A lone tyrosine is the only aromatic residue at this site on a putative tail protein from a viral metagenome. Around it lie the target's N-terminal loop, a strand rich in small and aliphatic residues, and several lysines. The binder is a nanobody, and both chains are numbered sequentially, not by an antibody scheme.

Target: MKPGIYDFTIYQGAPFSKSIALKDADGNAVDLTGYNVRLQARESYGDSIKIIDWSSEGESPVLSIPTPGNGIINVSATPVITAGLDFEICLYDVEVYTEADADVLRILQGVVNLSKEVTI

Starting binder: DVQLVESGGGLVQPGGSLRLSCAASGDISGRNLMGWYRQAPGKQRELVATIDSDGSTYYADSVKGRFTISRDNAKNTVYLQMNSLRPEDTAVYYCNAGVFLGPRIALEYWGQGTLVTVSS

Nothing here is measured: the structures are models, and each effect on binding is a computed judgement of the modelled interface.

Initially, the binder's CDR3 runs along a target strand, with Arg104, Ala106 and Glu108 making backbone hydrogen bonds to target Lys23, Ala21 and Ser19, respectively. Binder Leu101, Ile105 and Leu107 supply hydrophobic contacts, and framework Asp1 forms a salt bridge with target Lys18. Each trial edits the working design, the best so far, which begins as this sequence. Edits are in CDR3 unless noted.

## Trial 1: Two acids

Q: What does R104D+Y109E do?

A: It is predicted to be strongly damaging. Binder Arg104 lies against target Lys23, Asp24 and Ala25, while Tyr109 only grazes Lys18. The variant cannot be placed reliably. A short aspartate may cover less surface and repel target Asp24, but either edit could be responsible.

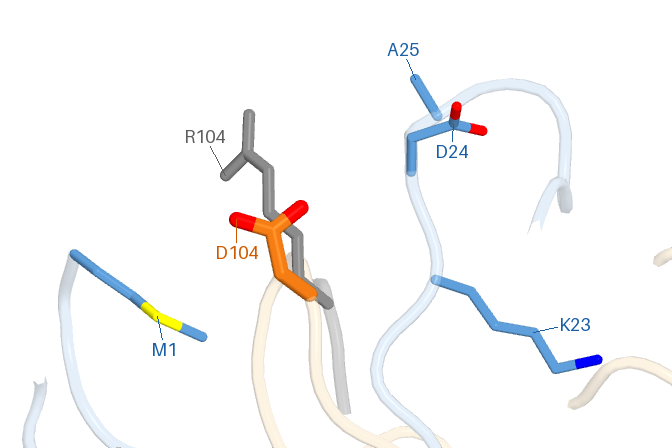
R104D near target Lys23, Asp24 and Ala25, with the old side chain gray, the new one orange and target residues blue. The close-ups each come from a single predicted structure, whose polar contacts are dashed; only those that persist from model to model count as bonds in the text.

## Trial 2: Isoleucine and methionine

Q: How does R104I+L107M fare?

A: The pair is predicted to be deleterious, and its pose is uncertain. Isoleucine branches close to the backbone and may lack the arginine's reach toward target Asp24 and Ala25. Methionine is more flexible than binder Leu107 and may sit less snugly against target Tyr6.

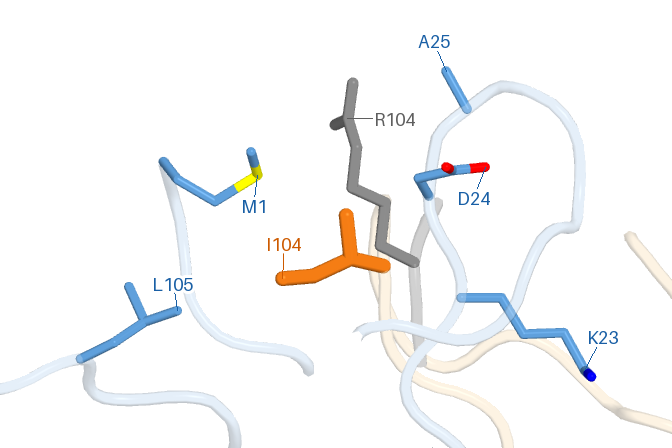
R104I near target Met1, Lys23, Asp24 and Ala25.

## Trial 3: Close relatives

Q: What follows from R104K+I105L?

A: A strongly damaging effect is predicted. Binder Ile105 nestles among target Ile20, Ile107 and Leu108, and the variant has no dependable pose. Charge and hydrophobicity are preserved, so shape may matter: leucine moves the branch outward, and lysine lacks arginine's flat tip.

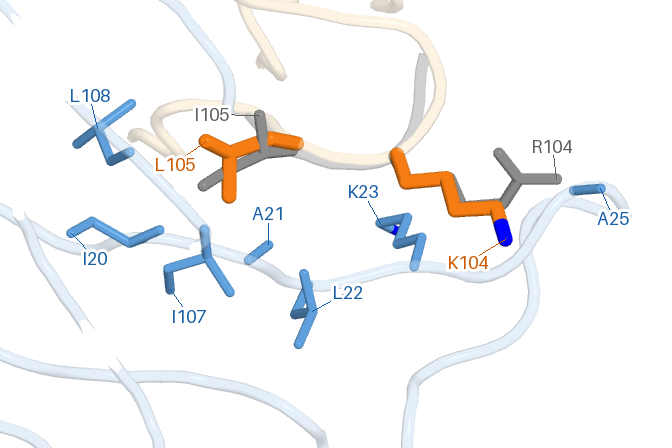
R104K+I105L near target Ile20, Lys23, Ile107 and Leu108.

## Trial 4: Moving a charge

Q: What is the effect of L107K+E108L?

A: It is predicted to be highly deleterious, with no clear placement of the binder. Lysine puts a charge where binder Leu107 meets target Tyr6, plausibly a poor exchange. Binder Glu108 bonds to target Ser19 through its backbone, which leucine could also do, so that edit's role is unclear.

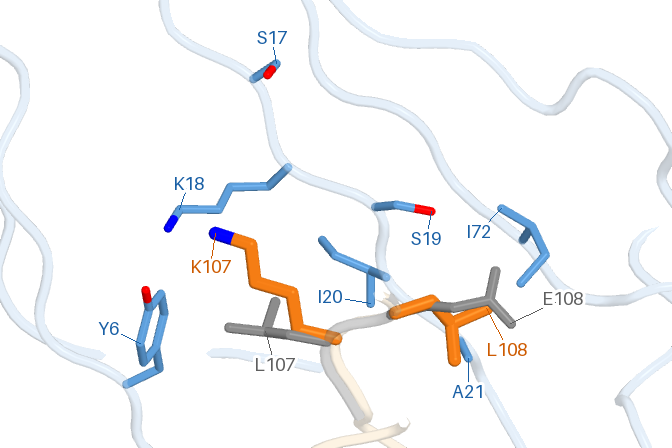
L107K+E108L laid onto the earlier pose, near target Tyr6 and Ser19.

## Trial 5: Along the strand

Q: What comes of I105T+L107F+Y109V?

A: The prediction is severely damaging, and the pose is unresolved. Threonine brings a hydroxyl to the hydrophobic patch of target Ile20, Ile107 and Leu108, and phenylalanine may crowd target Tyr6. Valine replaces the ring that brushes target Lys18. No single edit can be blamed.

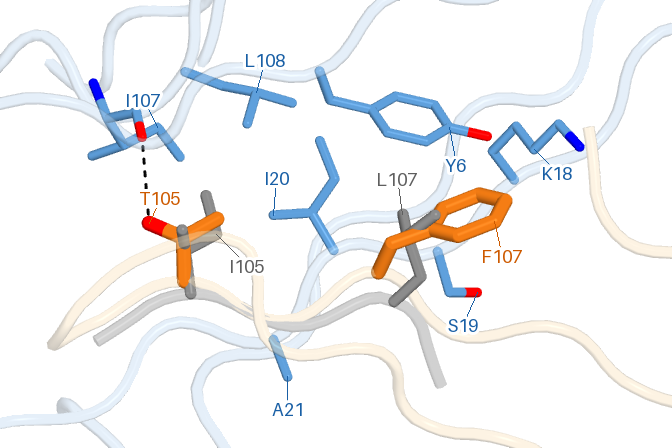
I105T+L107F near target Tyr6, Ile20, Ile107 and Leu108.

## Trial 6: Neighbouring positions

Q: How is I105P+A106Y expected to behave?

A: It is predicted to be very deleterious, leaving no trustworthy pose. Binder Ala106 pairs with the backbone of target Ala21. Proline next door restricts the backbone and may distort that pairing, besides removing the isoleucine that meets the hydrophobic patch. Tyrosine adds considerable bulk.

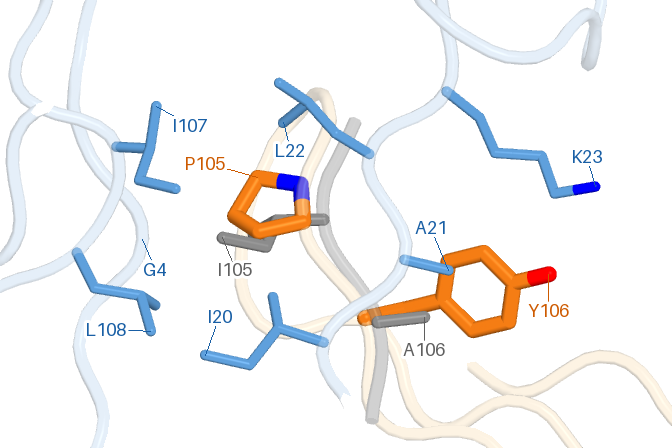
I105P+A106Y near target Ile20, Ala21, Ile107 and Leu108.

## Trial 7: Glycine and aspartate

Q: What does L101G+I105D do?

A: This is predicted to be strongly damaging, and the model settles on no pose. Glycine removes the side chain that rests on target Tyr6 and Leu108. Aspartate would place a charge among target Ile20, Ile107 and Leu108, where shedding its water is probably costly.

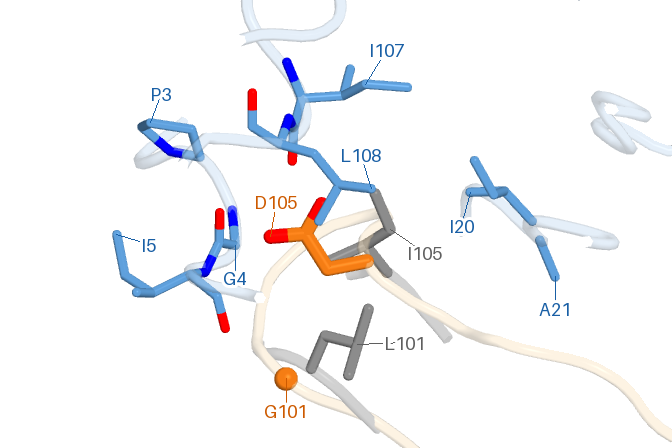
L101G+I105D laid onto the earlier pose, near target Gly4, Ile20, Ile107 and Leu108.

## Trial 8: Glutamine and tryptophan

Q: How does R104Q+I105W compare?

A: It is predicted to be heavily deleterious, again without a reliable pose. Tryptophan may be too large for the space binder Ile105 occupies beside target Ile107. Glutamine offers less surface than arginine to target residues 23 to 25.

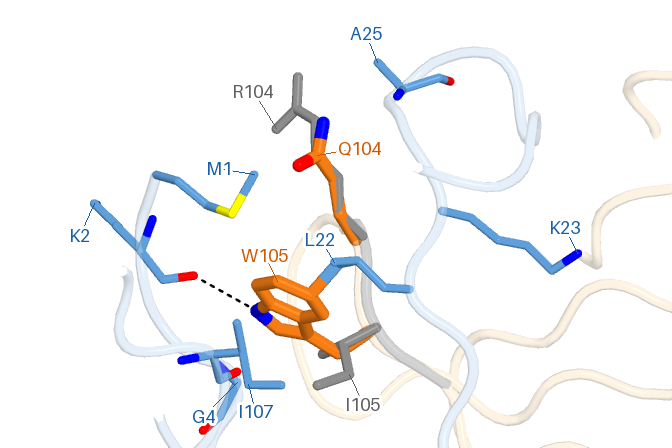
R104Q+I105W near target Met1, Lys23, Ala25 and Ile107.

## Trial 9: Proline and isoleucine

Q: What happens with L101P+Y109I?

A: The edits are predicted to be strongly damaging, and the binder's position is uncertain. Proline may reshape the loop and withdraw it from target Tyr6 and Leu108. Binder Tyr109 has little target contact, so its contacts explain nothing here. The starting sequence remains the working design.

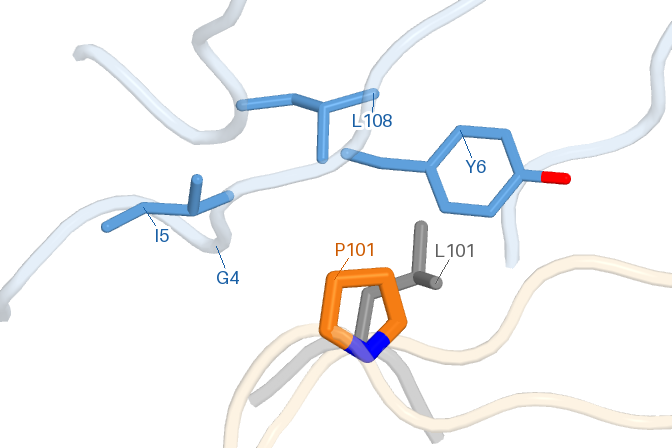
L101P near target Gly4, Tyr6 and Leu108.

## Trial 10: Threonine and asparagine

Q: What results from G102T+E108N?

A: It is predicted to be advantageous, and both edits join the working design. Binder Asn108 keeps the backbone bond to target Ser19 and adds a side-chain hydrogen bond and close contact there. Thr102 skims target Lys2, Pro3 and Gly4, where glycine had no steady contact, and may stiffen the loop.

Other contacts shift. Binder Leu101 trades target Leu108 for Gly4, Ile105 leaves Ile20 and Leu108 and reaches Met1, and Asp1 gains a hydrogen bond to Tyr6. Neither edit can take sole credit.

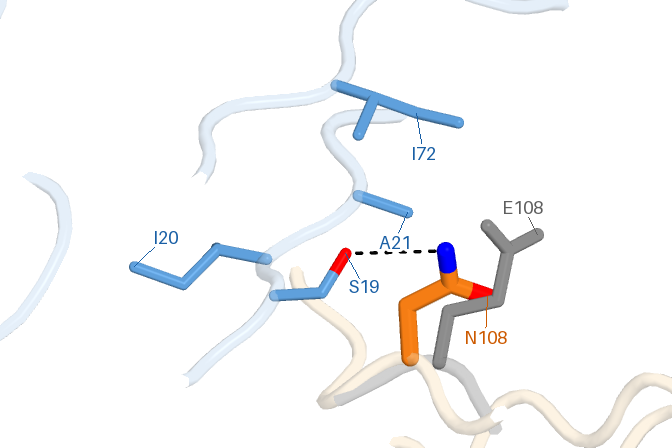
E108N near target Ser19, Ile20 and Ala21.

## Trial 11: Two aliphatic swaps

Q: What does L101I+I105V do?

A: The pair is predicted to be beneficial and is carried forward. Binder Ile101 keeps target Gly4 and Tyr6 and regains Leu108. Val105 gives up target Met1 and Pro3, holds Ile107 and also reaches Leu108. These β-branched side chains seem to fit the hydrophobic patch better together, although binder Asp1 and Asn108 lose their new hydrogen bonds.

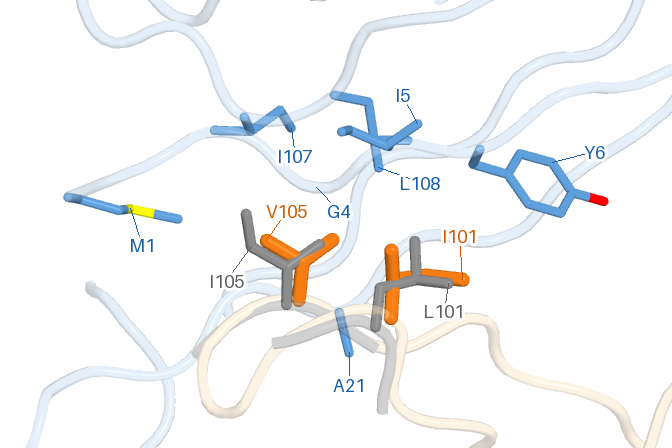
L101I+I105V near target Gly4, Tyr6, Ile107 and Leu108.

## Trial 12: Two rings and an acid

Q: How does I101Y+L107F+N108D fare?

A: It is predicted to be severely damaging, with no credible pose. Binder Ile101 and Leu107 both lean on target Tyr6, and two rings may overcrowd it. Aspartate adds a charge beside target Ser19, though the original glutamate was charged too.

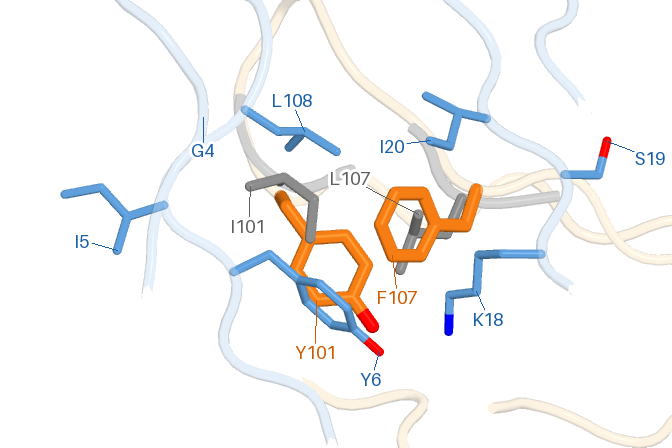
I101Y+L107F near target Gly4, Tyr6, Ile20 and Leu108.

## Trial 13: Across two loops

Q: What is the effect of M34I+G98L+R104Y?

A: It is predicted to be strongly advantageous, and all three edits enter the working design. Binder Tyr104 keeps the contacts arginine has by now: target Met1, Asp24 and Ala25, plus the backbone bond to Lys23. A rigid ring may cover this surface better. Leu98 lightly touches target Ala21 and Lys23, while Ile34, in CDR1, has no steady target contact, like the methionine before it.

Elsewhere, binder Phe100 settles against target Lys23, Val105 reaches Leu22, and Asn108 recovers its side-chain bond to Ser19. The edits at 34 and 98 may help organize CDR3, so the gain belongs to the set.

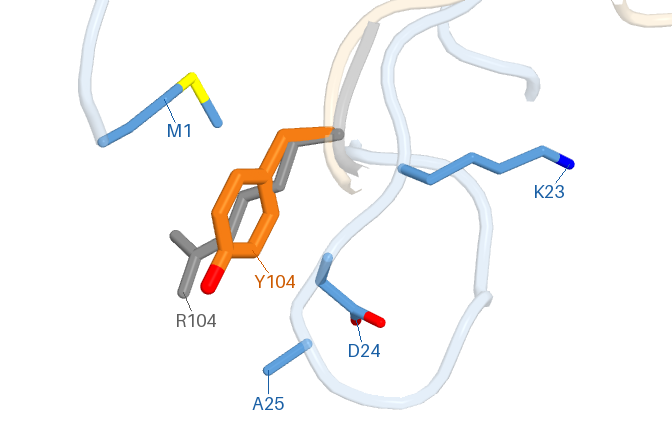
R104Y near target Met1, Lys23, Asp24 and Ala25.

## Trial 14: Smaller side chains

Q: What follows from T102S+L107V?

A: The outcome is predicted to be highly deleterious. Binder Val107 still meets target Tyr6 and adds Ile20, while Ser102 brushes Lys2 and Gly4 but no longer Pro3. These small contact changes do not explain so large a drop.

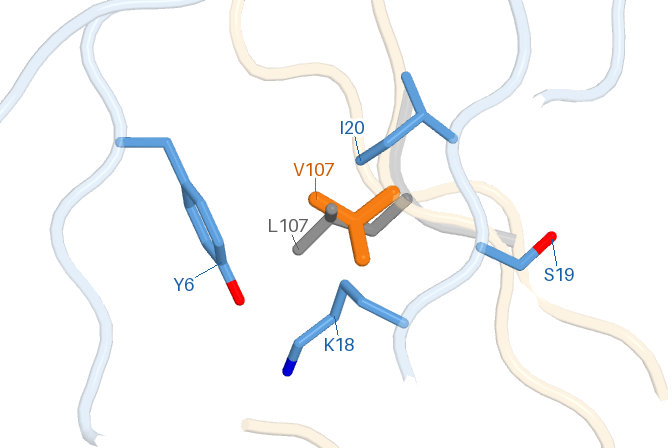
L107V near target Tyr6 and Ile20.

## Trial 15: The loop tip

Q: What does T102R+P103L do?

A: It is predicted to be strongly damaging. Binder Arg102 presses against target Gly4 and Tyr104 gains contact with Lys23, while Leu103 loses the proline's faint touch on Lys23. The contacts give no clear reason. Removing proline may loosen the turn, and arginine may be unwelcome near target Lys2.

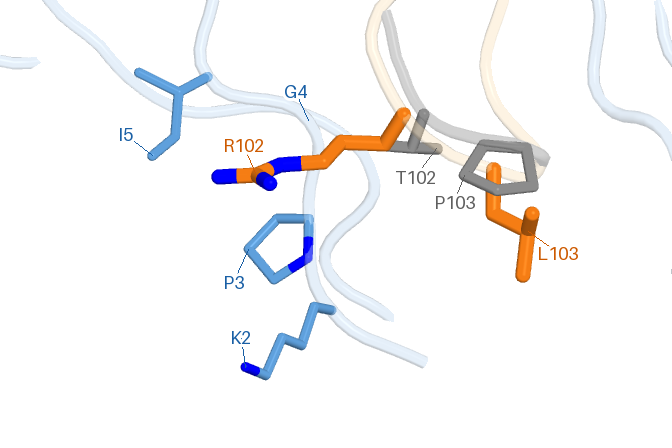
T102R+P103L near target Lys2, Pro3 and Gly4.

## Trial 16: Relocating a tyrosine

Q: What comes of Y104S+N108Y?

A: It is predicted to be very deleterious, and the binder adopts a different pose. Binder Ser104 now bonds to the backbone of target Ser19 and Ala21, while Tyr108 pairs with Lys23 instead of Ser19. Backbone bonds are indifferent to sequence, so side chains probably set the alignment, and this pair does not hold the earlier one.

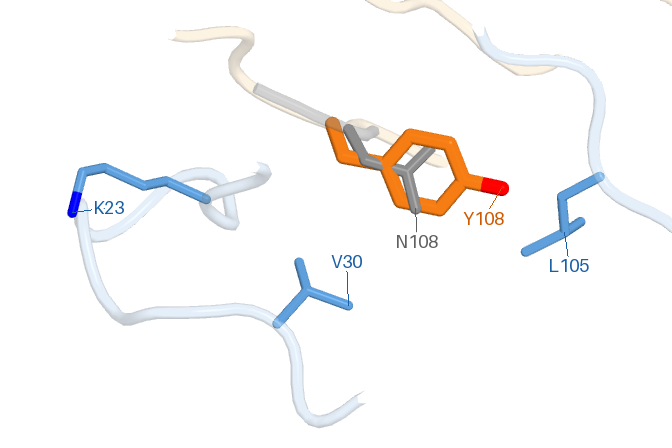
N108Y near target Lys23, Val30 and Leu105, with the old binder laid onto the new pose.

## Trial 17: Lysine and isoleucine

Q: How does F100K+L107I fare?

A: A strongly damaging effect is predicted. Binder Phe100 lies against target Lys23, whereas Lys100 makes no steady contact, perhaps because like charges repel. Binder Ile107 still meets target Tyr6, though its shape may also cost something. New hydrogen bonds from binder Asp1 and Tyr109 to Tyr6 do not compensate.

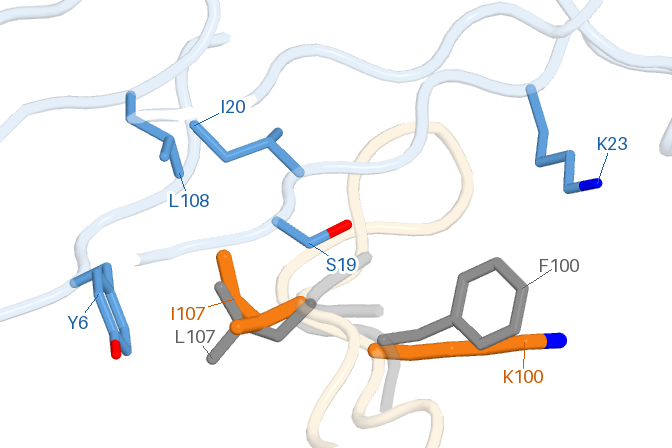
F100K+L107I near target Tyr6, Ile20 and Lys23.

## Trial 18: Phenylalanine and glutamate

Q: What happens with Y104F+N108E?

A: It is predicted to be neutral, and the working design stays. Binder Phe104 reproduces the tyrosine's contacts, suggesting that the ring matters more than the hydroxyl. Glu108 keeps the backbone bond and close contact with target Ser19 but loses the side-chain bond. That bond appears dispensable, unless the two edits offset each other.

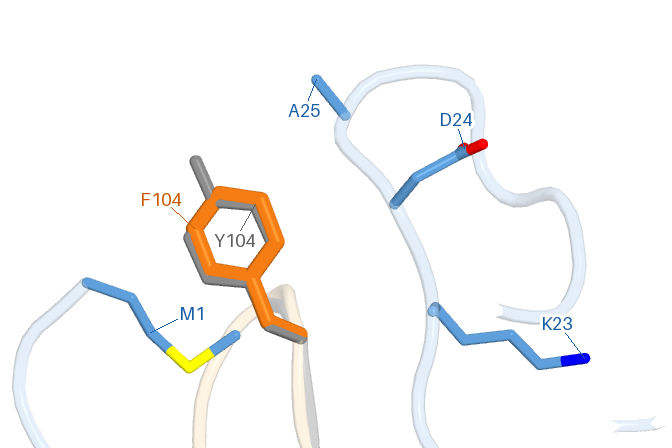
Y104F near target Met1, Lys23, Asp24 and Ala25.

## What the target asks for

The best design comes from trial 13 and carries M34I+G98L+L101I+G102T+R104Y+I105V+E108N. Its modelled interface is confident, and it is predicted to bind far better than the start.

Final binder: DVQLVESGGGLVQPGGSLRLSCAASGDISGRNLIGWYRQAPGKQRELVATIDSDGSTYYADSVKGRFTISRDNAKNTVYLQMNSLRPEDTAVYYCNALVFITPYVALNYWGQGTLVTVSS

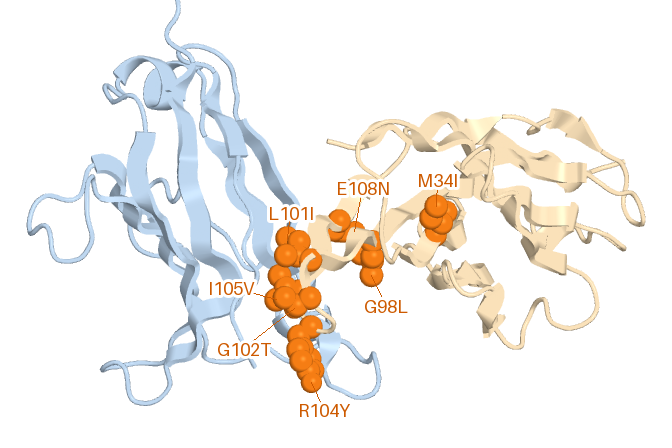
The final complex, with the target pale blue, the binder pale orange and side chains that differ from the start as orange spheres.

The predictions favor a CDR3 that pairs binder positions 104, 106 and 108 with the backbone of target Lys23, Ala21 and Ser19, while binder Asp1 keeps its salt bridge to Lys18. They favor an aromatic ring at 104 over target Met1, Asp24 and Ala25, and Phe100 against Lys23. Asparagine or glutamate serves at 108.

The hydrophobic contacts appear to need modest aliphatic side chains: binder Ile101 against target Gly4, Tyr6 and Leu108, Val105 against Leu22, Ile107 and Leu108, and Leu107 against Tyr6. Every variant replacing binder Leu107 is predicted to be worse. The favored design also has Thr102 and Pro103 at the turn, supported perhaps by Ile34 and Leu98.

Because edits always come in groups, the cautions are inferences. The predictions argue against large rings at binder 101, 105 or 107, charges at 105 or 107, proline at 101 or 105, lysine at 100, and small polar residues at 104.